The target is a DUF1638 domain-containing protein from Clostridia.

Target sequence: MKTAILACKTLRHEIEKACGKHNIDYPIHWIESGLHNYPEKLHKYIQDELDNMQDYDRVILTFGLCGNSLVGVESKNLELIMPKVDDCISLLLGSVDERRKYGGKNGMYFLTKGWIEGERNLWVEYQYTIEKYGEETGKEIFDMMLNHYKSLGVIDTKCYDLDEVMPLCKEIADTLELNLKILDYPISYLEDLLTGPWDDDRFVITKPNSKIKDFALDL

Starting minibinder sequence: RLSRSERQLARLLAEEGQTPEEVFEAYQAGNEDGQLLADTFAVLRGLAAFAVLQRRQGPLSRAQIERSAREFGADIEDPELRRAFVRFLDSQ

Computed backbone of the complex, before any changes:
Amino acid sequence: MKTAILACKTLRHEIEKACGKHNIDYPIHWIESGLHNYPEKLHKYIQDELDNMQDYDRVILTFGLCGNSLVGVESKNLELIMPKVDDCISLLLGSVDERRKYGGKNGMYFLTKGWIEGERNLWVEYQYTIEKYGEETGKEIFDMMLNHYKSLGVIDTKCYDLDEVMPLCKEIADTLELNLKILDYPISYLEDLLTGPWDDDRFVITKPNSKIKDFALDL
Amino acid sequence: RLSRSERQLARLLAEEGQTPEEVFEAYQAGNEDGQLLADTFAVLRGLAAFAVLQRRQGPLSRAQIERSAREFGADIEDPELRRAFVRFLDSQ
């Protein structure tokens, strides 16, 4: 089967490591990391990319539902494989259930090197808020916005140099008064996504001439 | 096209009698998406900015509310969300 990968640059380090480990040489089509924050733009970009990949038999999507961004994307000639998750954090943590452990009263904002390199993350939004409203007022605004977060979780996927990013992560955590935590999660679910075989329990298979279904209720 | 979380936020903004703080609390309690979307950041930032202004200056005139809605809503790209935000501020 002629297979390609459609992936977010946010996961670049993890995907390249997994492909190297498993000798996967599928062509990779990268989508810019900031698009996850704009559901309509992400939907359109994914559809446009898939429309330009119709000479393949299968595309592996390293995306969850991402709100509802992927719902209704047309497969056309392609079989589409994606993880049965809500977002890329659940993919990295190995399940939706694992991700839920960090919600509610444990309110955690997640980072990897890929998020740090992106144009839309918590630190970028803080800097924008300070620039727009000034340091004193901007900090008060941002503290109100983050009232429900307690922790900054740096996911150590073993796919990037953790020591390289830790000085900035410490600065972010200190500045935003979040408890810095290192989360140790190897990328086995991502590896299973890239290698197969795919079951209906952990993966969603969209057949040709169909649309990606809204599987949010199954999560 | 609005996501599930953006539709939730638009609905909360349309409810009568809520303060910015109550919208924050209700949204966070019901939101399972995890990390904030760009327009939800913009709406929440605008609500927070309005709350800070109100705290510092007390009750605002009609003209002050209208100016605040335009200024704090400028970052909201989606027109449906932006209109919901403006209506919410007008109701304050």

All structures and outcomes are computed rather than measured, with each effect drawn from a comparison of predicted interfaces.

## Round 1: L2N + D33W

L2N + D33W has no clear consequence for predicted complex formation. Binder Leu2 makes a backbone hydrogen bond to target Asn68, which Asn2 only grazes. Binder position 33 trades a marginal contact with target Arg99 for one with Tyr149, and binder Arg1 loses its salt bridge to target Glu40. Neither loop mutation is kept.

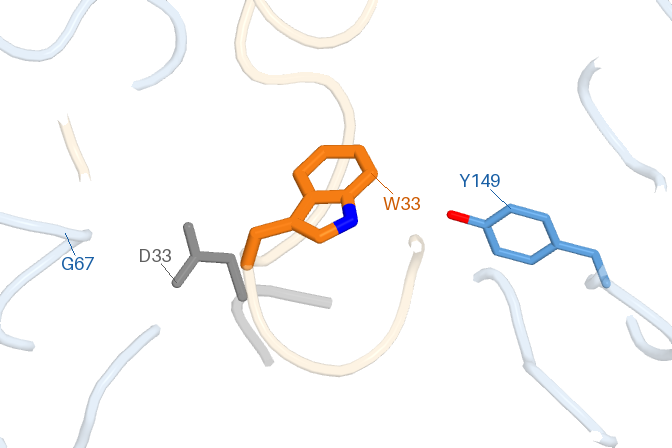
D33W near target Gly67 and Tyr149, with the old side chain gray, the new one orange and target residues blue. Throughout, dashed lines are the polar contacts of just the one model drawn; a bond that most other predictions lack is treated as absent in the text.

## Round 2: F41K

It seems that F41K is inconsequential for predicted binding, and the parent stands. In binder helix 3, Phe41 lies against target Leu122, Glu125, Phe142 and Met145. Lysine instead forms a salt bridge with target Glu125 and a hydrogen bond to the backbone of Arg120. These polar gains may offset the lost packing and the nearness of that arginine's positive charge.

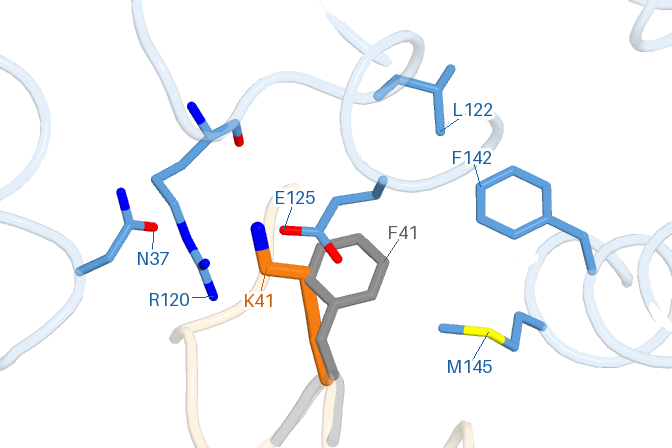
F41K among target Arg120, Leu122, Glu125, Phe142 and Met145.

## Round 3: R7Q + L44Y

The model indicates that R7Q + L44Y leaves the interface about as strong as before. Binder Tyr44 rests on target Met145 and His148, where leucine only brushes Met145. Binder Gln7 gives up a faint contact with target Asn68, and binder Leu2 loses its bond to the same residue. Both mutations are set aside.

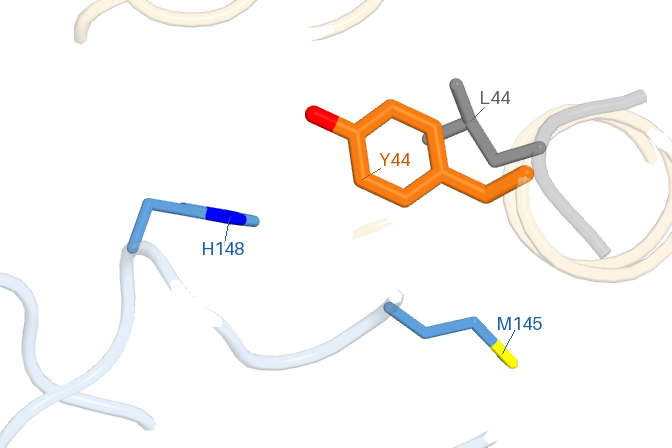
L44Y beside target Met145 and His148.

## Round 4: S3Y

S3Y in the binder strengthens predicted binding and enters the parent. Ser3, in the binder's N-terminal loop, scarcely reaches target Pro39 and Asn68. Tyrosine covers target Pro39, Cys66 and Gly67 and hydrogen-bonds to the backbone of His36. Its longer reach plausibly explains the gain, although binder Leu37 loses its packing nearby.

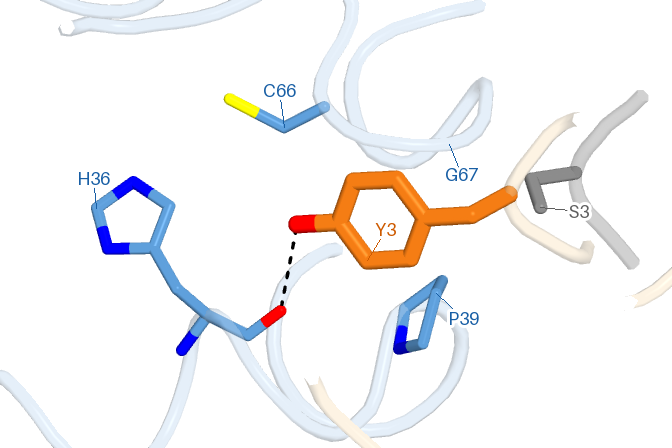
S3Y with target His36, Pro39, Cys66 and Gly67, the old binder overlaid on the new pose.

## Round 5: F41W + F72N

Placed in the parent, F41W + F72N shifts predicted binding favorably, and both mutations are carried forward. Binder Trp41 exchanges contact with target Tyr109 for Phe142 and Leu146, a hydrophobic surface that should suit the larger ring. In binder helix 4, Asn72 hydrogen-bonds to target Tyr133, against which phenylalanine only packs. Since the mutations arrive together, neither can be credited alone.

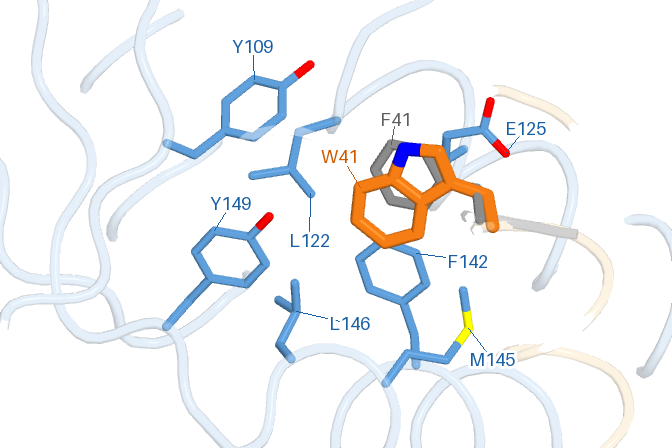
F41W among target Tyr109, Leu122, Glu125, Phe142, Met145 and Leu146.

## Round 6: A51Q

Consider next A51Q, which does not change predicted binding and is not retained. Alanine and glutamine at this position in binder helix 3 both contact target Met144, and the added amide finds no hydrogen-bonding partner on the target.

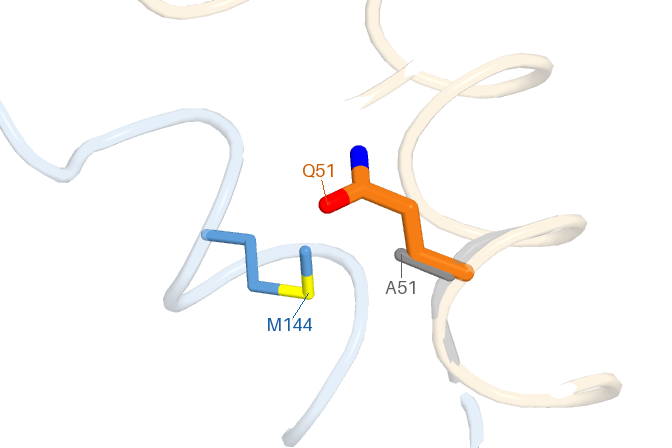
A51Q next to target Met144.

## Round 7: Y3S + L36P

For Y3S + L36P, the predicted consequence is a gain in complex formation, and the pair enters the parent. Binder Ser3 keeps contact with target Gly67 but gives up Pro39, while binder Arg1 picks up target Pro39 and His43. Binder Pro36 leans on target Tyr149, replacing leucine's backbone bond to target Asn37. Proline may also stiffen the loop, though its effect is not isolated. In this setting the binder can evidently spare Tyr3.

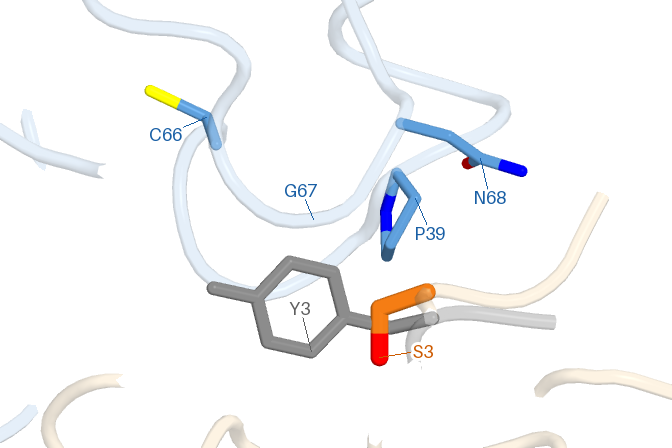
Y3S near target Pro39, Cys66, Gly67 and Asn68.

## Round 8: L37F

L37F appears immaterial to modelled binding, so leucine stays. The ring preserves this binder loop's contacts with target Asn37 and Pro39 and adds Cys66 and Gly67. The contacts do not explain why the wider footprint brings no benefit.

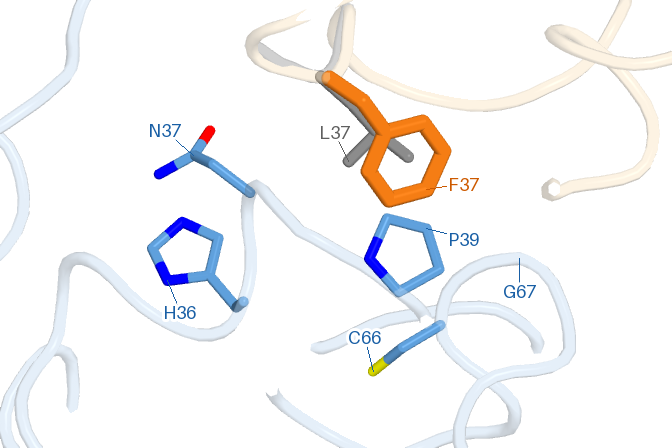
L37F with target Asn37, Pro39, Cys66 and Gly67.

## Round 9: E25D

According to the model, E25D leaves the interface intact. Neither acidic side chain at this site in binder helix 2 makes lasting contact with the target, so their length probably matters little. The parent is unchanged.

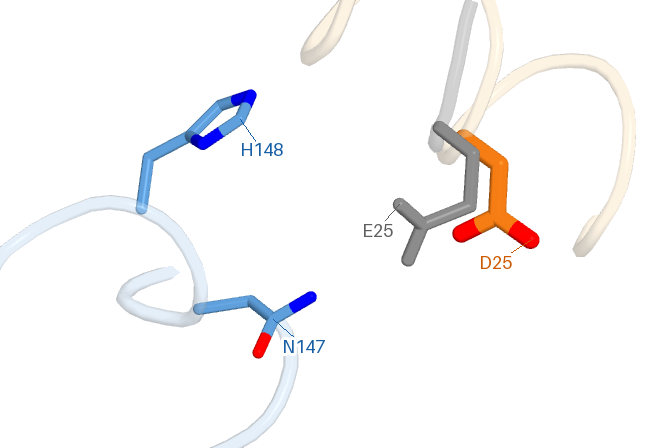
E25D shown with target Asn147 and His148.

## Round 10: Q35N + L37V

Q35N + L37V in the binder leaves predicted binding as it is and is not adopted. Like glutamine, binder Asn35 contacts target Tyr109 and Phe110 and hydrogen-bonds to the latter's backbone, suggesting that either amide serves. Binder Val37 retains target Asn37 but loses Pro39. Elsewhere, target Arg100 gains a salt bridge with binder Glu32 but also lies near the like charge of binder Arg4.

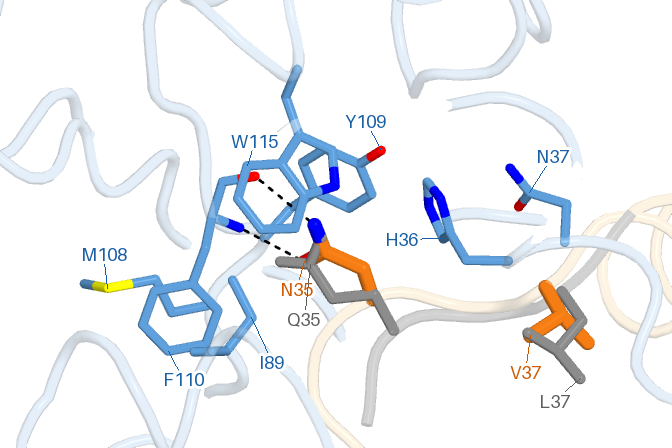
Q35N + L37V with target Asn37, Tyr109, Phe110 and Trp115.

## Round 11: W41F + E77G

Introduced into the parent, W41F + E77G shifts predicted binding unfavorably and is discarded. Binder Phe41 regains target Tyr109 but loses Phe142 and Leu146. Glycine at binder position 77 removes the salt bridge to target Lys41 and most of the contact with Tyr38. On this comparison alone, either mutation could be responsible.

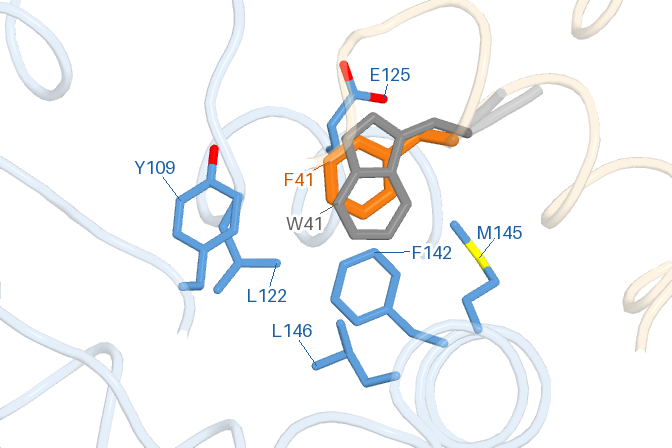
W41F among target Tyr109, Leu122, Glu125, Phe142, Met145 and Leu146.

## Round 12: F24M + W41F

Consider now F24M + W41F, which makes little difference to predicted binding and is not kept. Binder Met24 holds target Met144 but releases Met145, while binder Phe41 keeps all of tryptophan's partners except target Phe142. Tolerance of phenylalanine here points to E77G as the likelier cause of the previous loss, although the ring packs somewhat differently in the two variants.

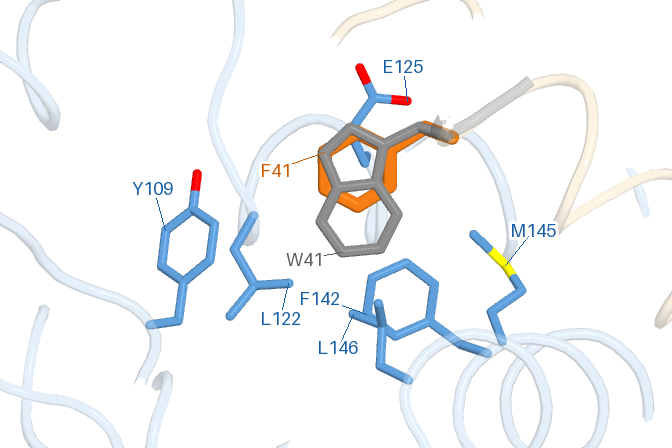
W41F with target Leu122, Glu125, Phe142, Met145 and Leu146.

## Round 13: E21L

The computed consequence of E21L for complex formation is negligible. Glutamate and leucine at binder position 21 both merely skim target Met144, probably too distantly for hydrophobicity to count. Binder Pro36 loses contact with target Tyr149 at no evident cost, and the parent stands.

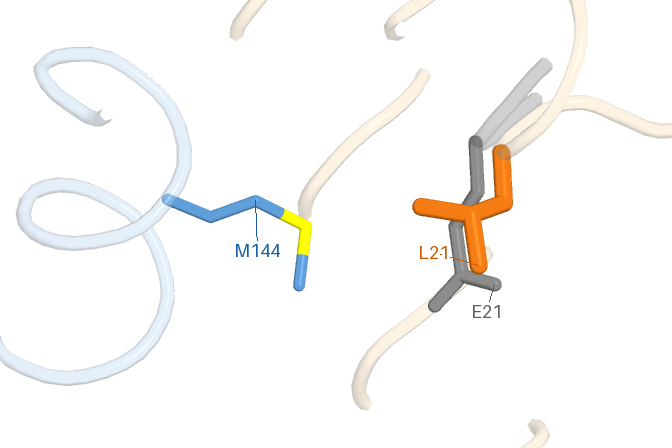
E21L near target Met144.

## Round 14: L44F + E77D

L44F + E77D seems neutral for predicted binding and is not carried forward. Binder Phe44 meets target Met145 more fully than leucine does, much as tyrosine does in round 3. Binder Asp77 preserves both the contact with target Tyr38 and the salt bridge to Lys41, consistent with charge mattering more than length here.

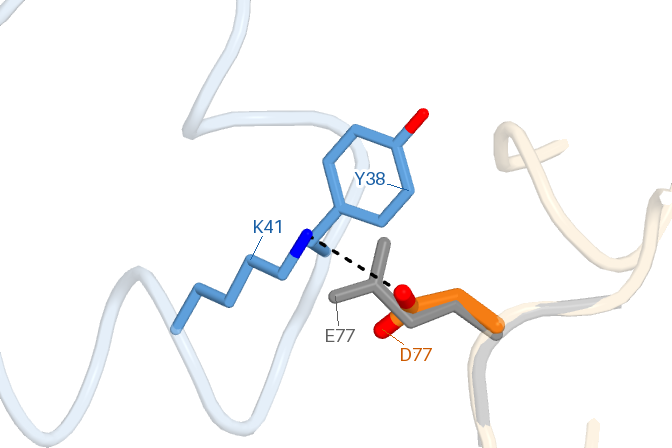
E77D beside target Tyr38 and Lys41.

## Round 15: Q35M + N72Q

The model finds that Q35M + N72Q weakens the interface, so the pair is dropped. Binder Met35 adds contact with target Trp115, but has no amide to bond to the backbone of Phe110. Binder Gln72 keeps the hydrogen bond to target Tyr133 and loses the one to Lys132. That bond also disappears in round 10 without penalty, which makes Q35M the stronger suspect, though it is not tested alone.

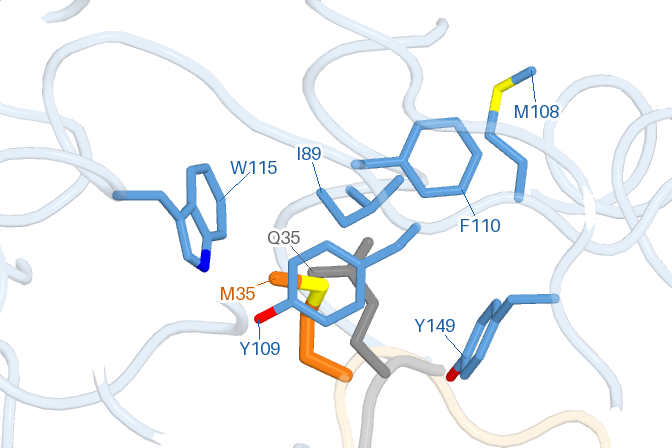
Q35M among target Tyr109, Phe110 and Trp115.

## Round 16: A38W + V52N

A38W + V52N in the binder greatly weakens predicted binding and is rejected. Binder Ala38 sits against target Asn37 and Tyr38, with a backbone hydrogen bond to the former, whereas tryptophan contacts target Glu125 instead. Binder Asn52 loses valine's packing against target Glu140 and Ile141. The pose shifts, and binder Arg1, Pro36 and Arg45 also lose contacts. Excess bulk at the first site, polarity at the second, or both may unseat helix 3.

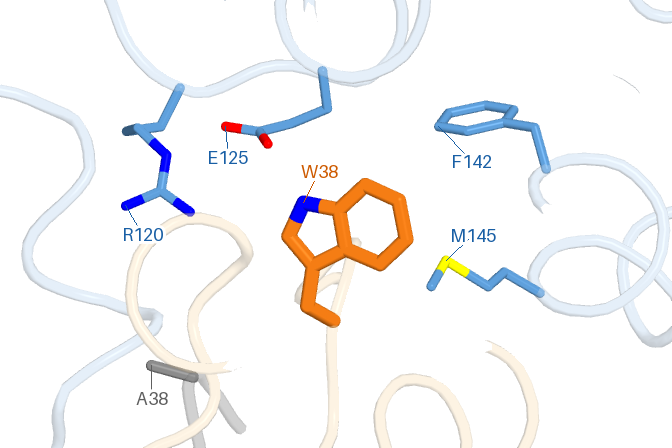
A38W with target Arg120, Glu125, Phe142 and Met145, the old binder overlaid on the new pose.

## Round 17: F24L + E25I

Placed in the parent, F24L + E25I leaves predicted binding where it was and is not retained. Binder Leu24 keeps target Met144 but loses Met145, and binder Ile25, like glutamate, finds no stable partner. New hydrogen bonds from binder Gln28 to the backbones of both target methionines may compensate for the missing ring.

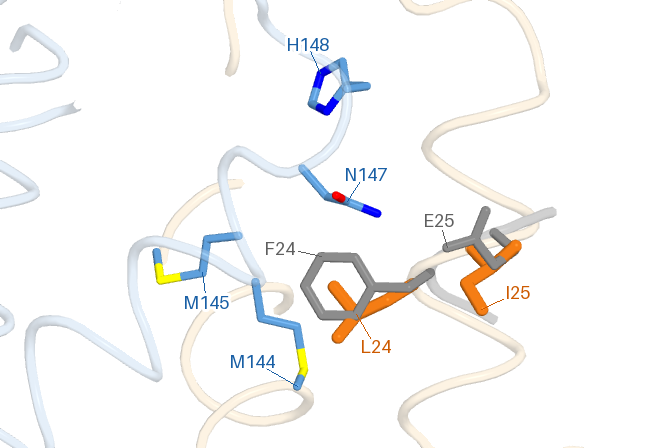
F24L + E25I with target Met144, Met145, Asn147 and His148.

## The resulting design

The best design is the parent from round 7. It differs from the start by L36P + F41W + F72N and ranks far above it in predicted binding, with a confidently modelled interface.

Final sequence: RLSRSERQLARLLAEEGQTPEEVFEAYQAGNEDGQPLADTWAVLRGLAAFAVLQRRQGPLSRAQIERSARENGADIEDPELRRAFVRFLDSQ

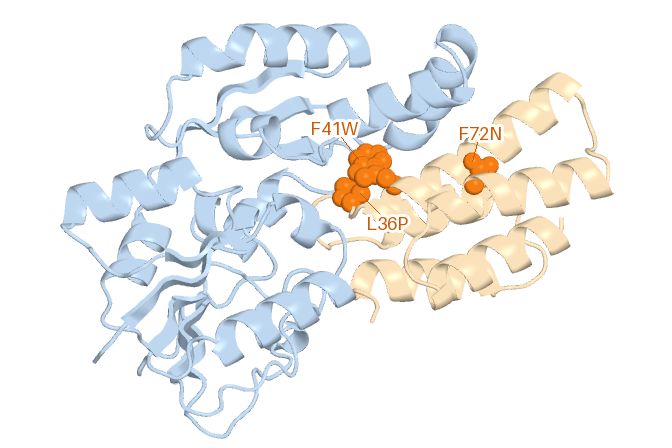
The whole final complex, with the target pale blue, the binder pale orange and side chains that differ from the start as orange spheres.

The predictions favor a binder whose helix 3 lays nonpolar side chains against the target. Small Ala38 fits beside target Asn37 and Tyr38, while binder Ala48, Ala49 and Val52 gather around target Ile141. Binder Trp41 covers the patch around target Phe142 and Met145, although phenylalanine and lysine are tolerated in the settings tried. Binder Arg45 pairs with target Glu125, binder Arg55 and Arg56 with target Glu140, and binder Arg1 with target Glu40, though none of these arginines is tested by mutation.

Around this core, the favored binder has an amide at position 35 for the backbone of target Phe110 and an acid at 77 for target Lys41. Binder Pro36 and Asn72 are also favored, each as part of a paired change. Extra bulk at binder positions 37, 44 and 51 brings no predicted gain, and positions 21, 24 and 25 accept the substitutions tried. The changes to avoid, all inferred from paired mutations, are removing the amide at 35 or the acid at 77 and, above all, combining a bulky residue at 38 with a polar one at 52.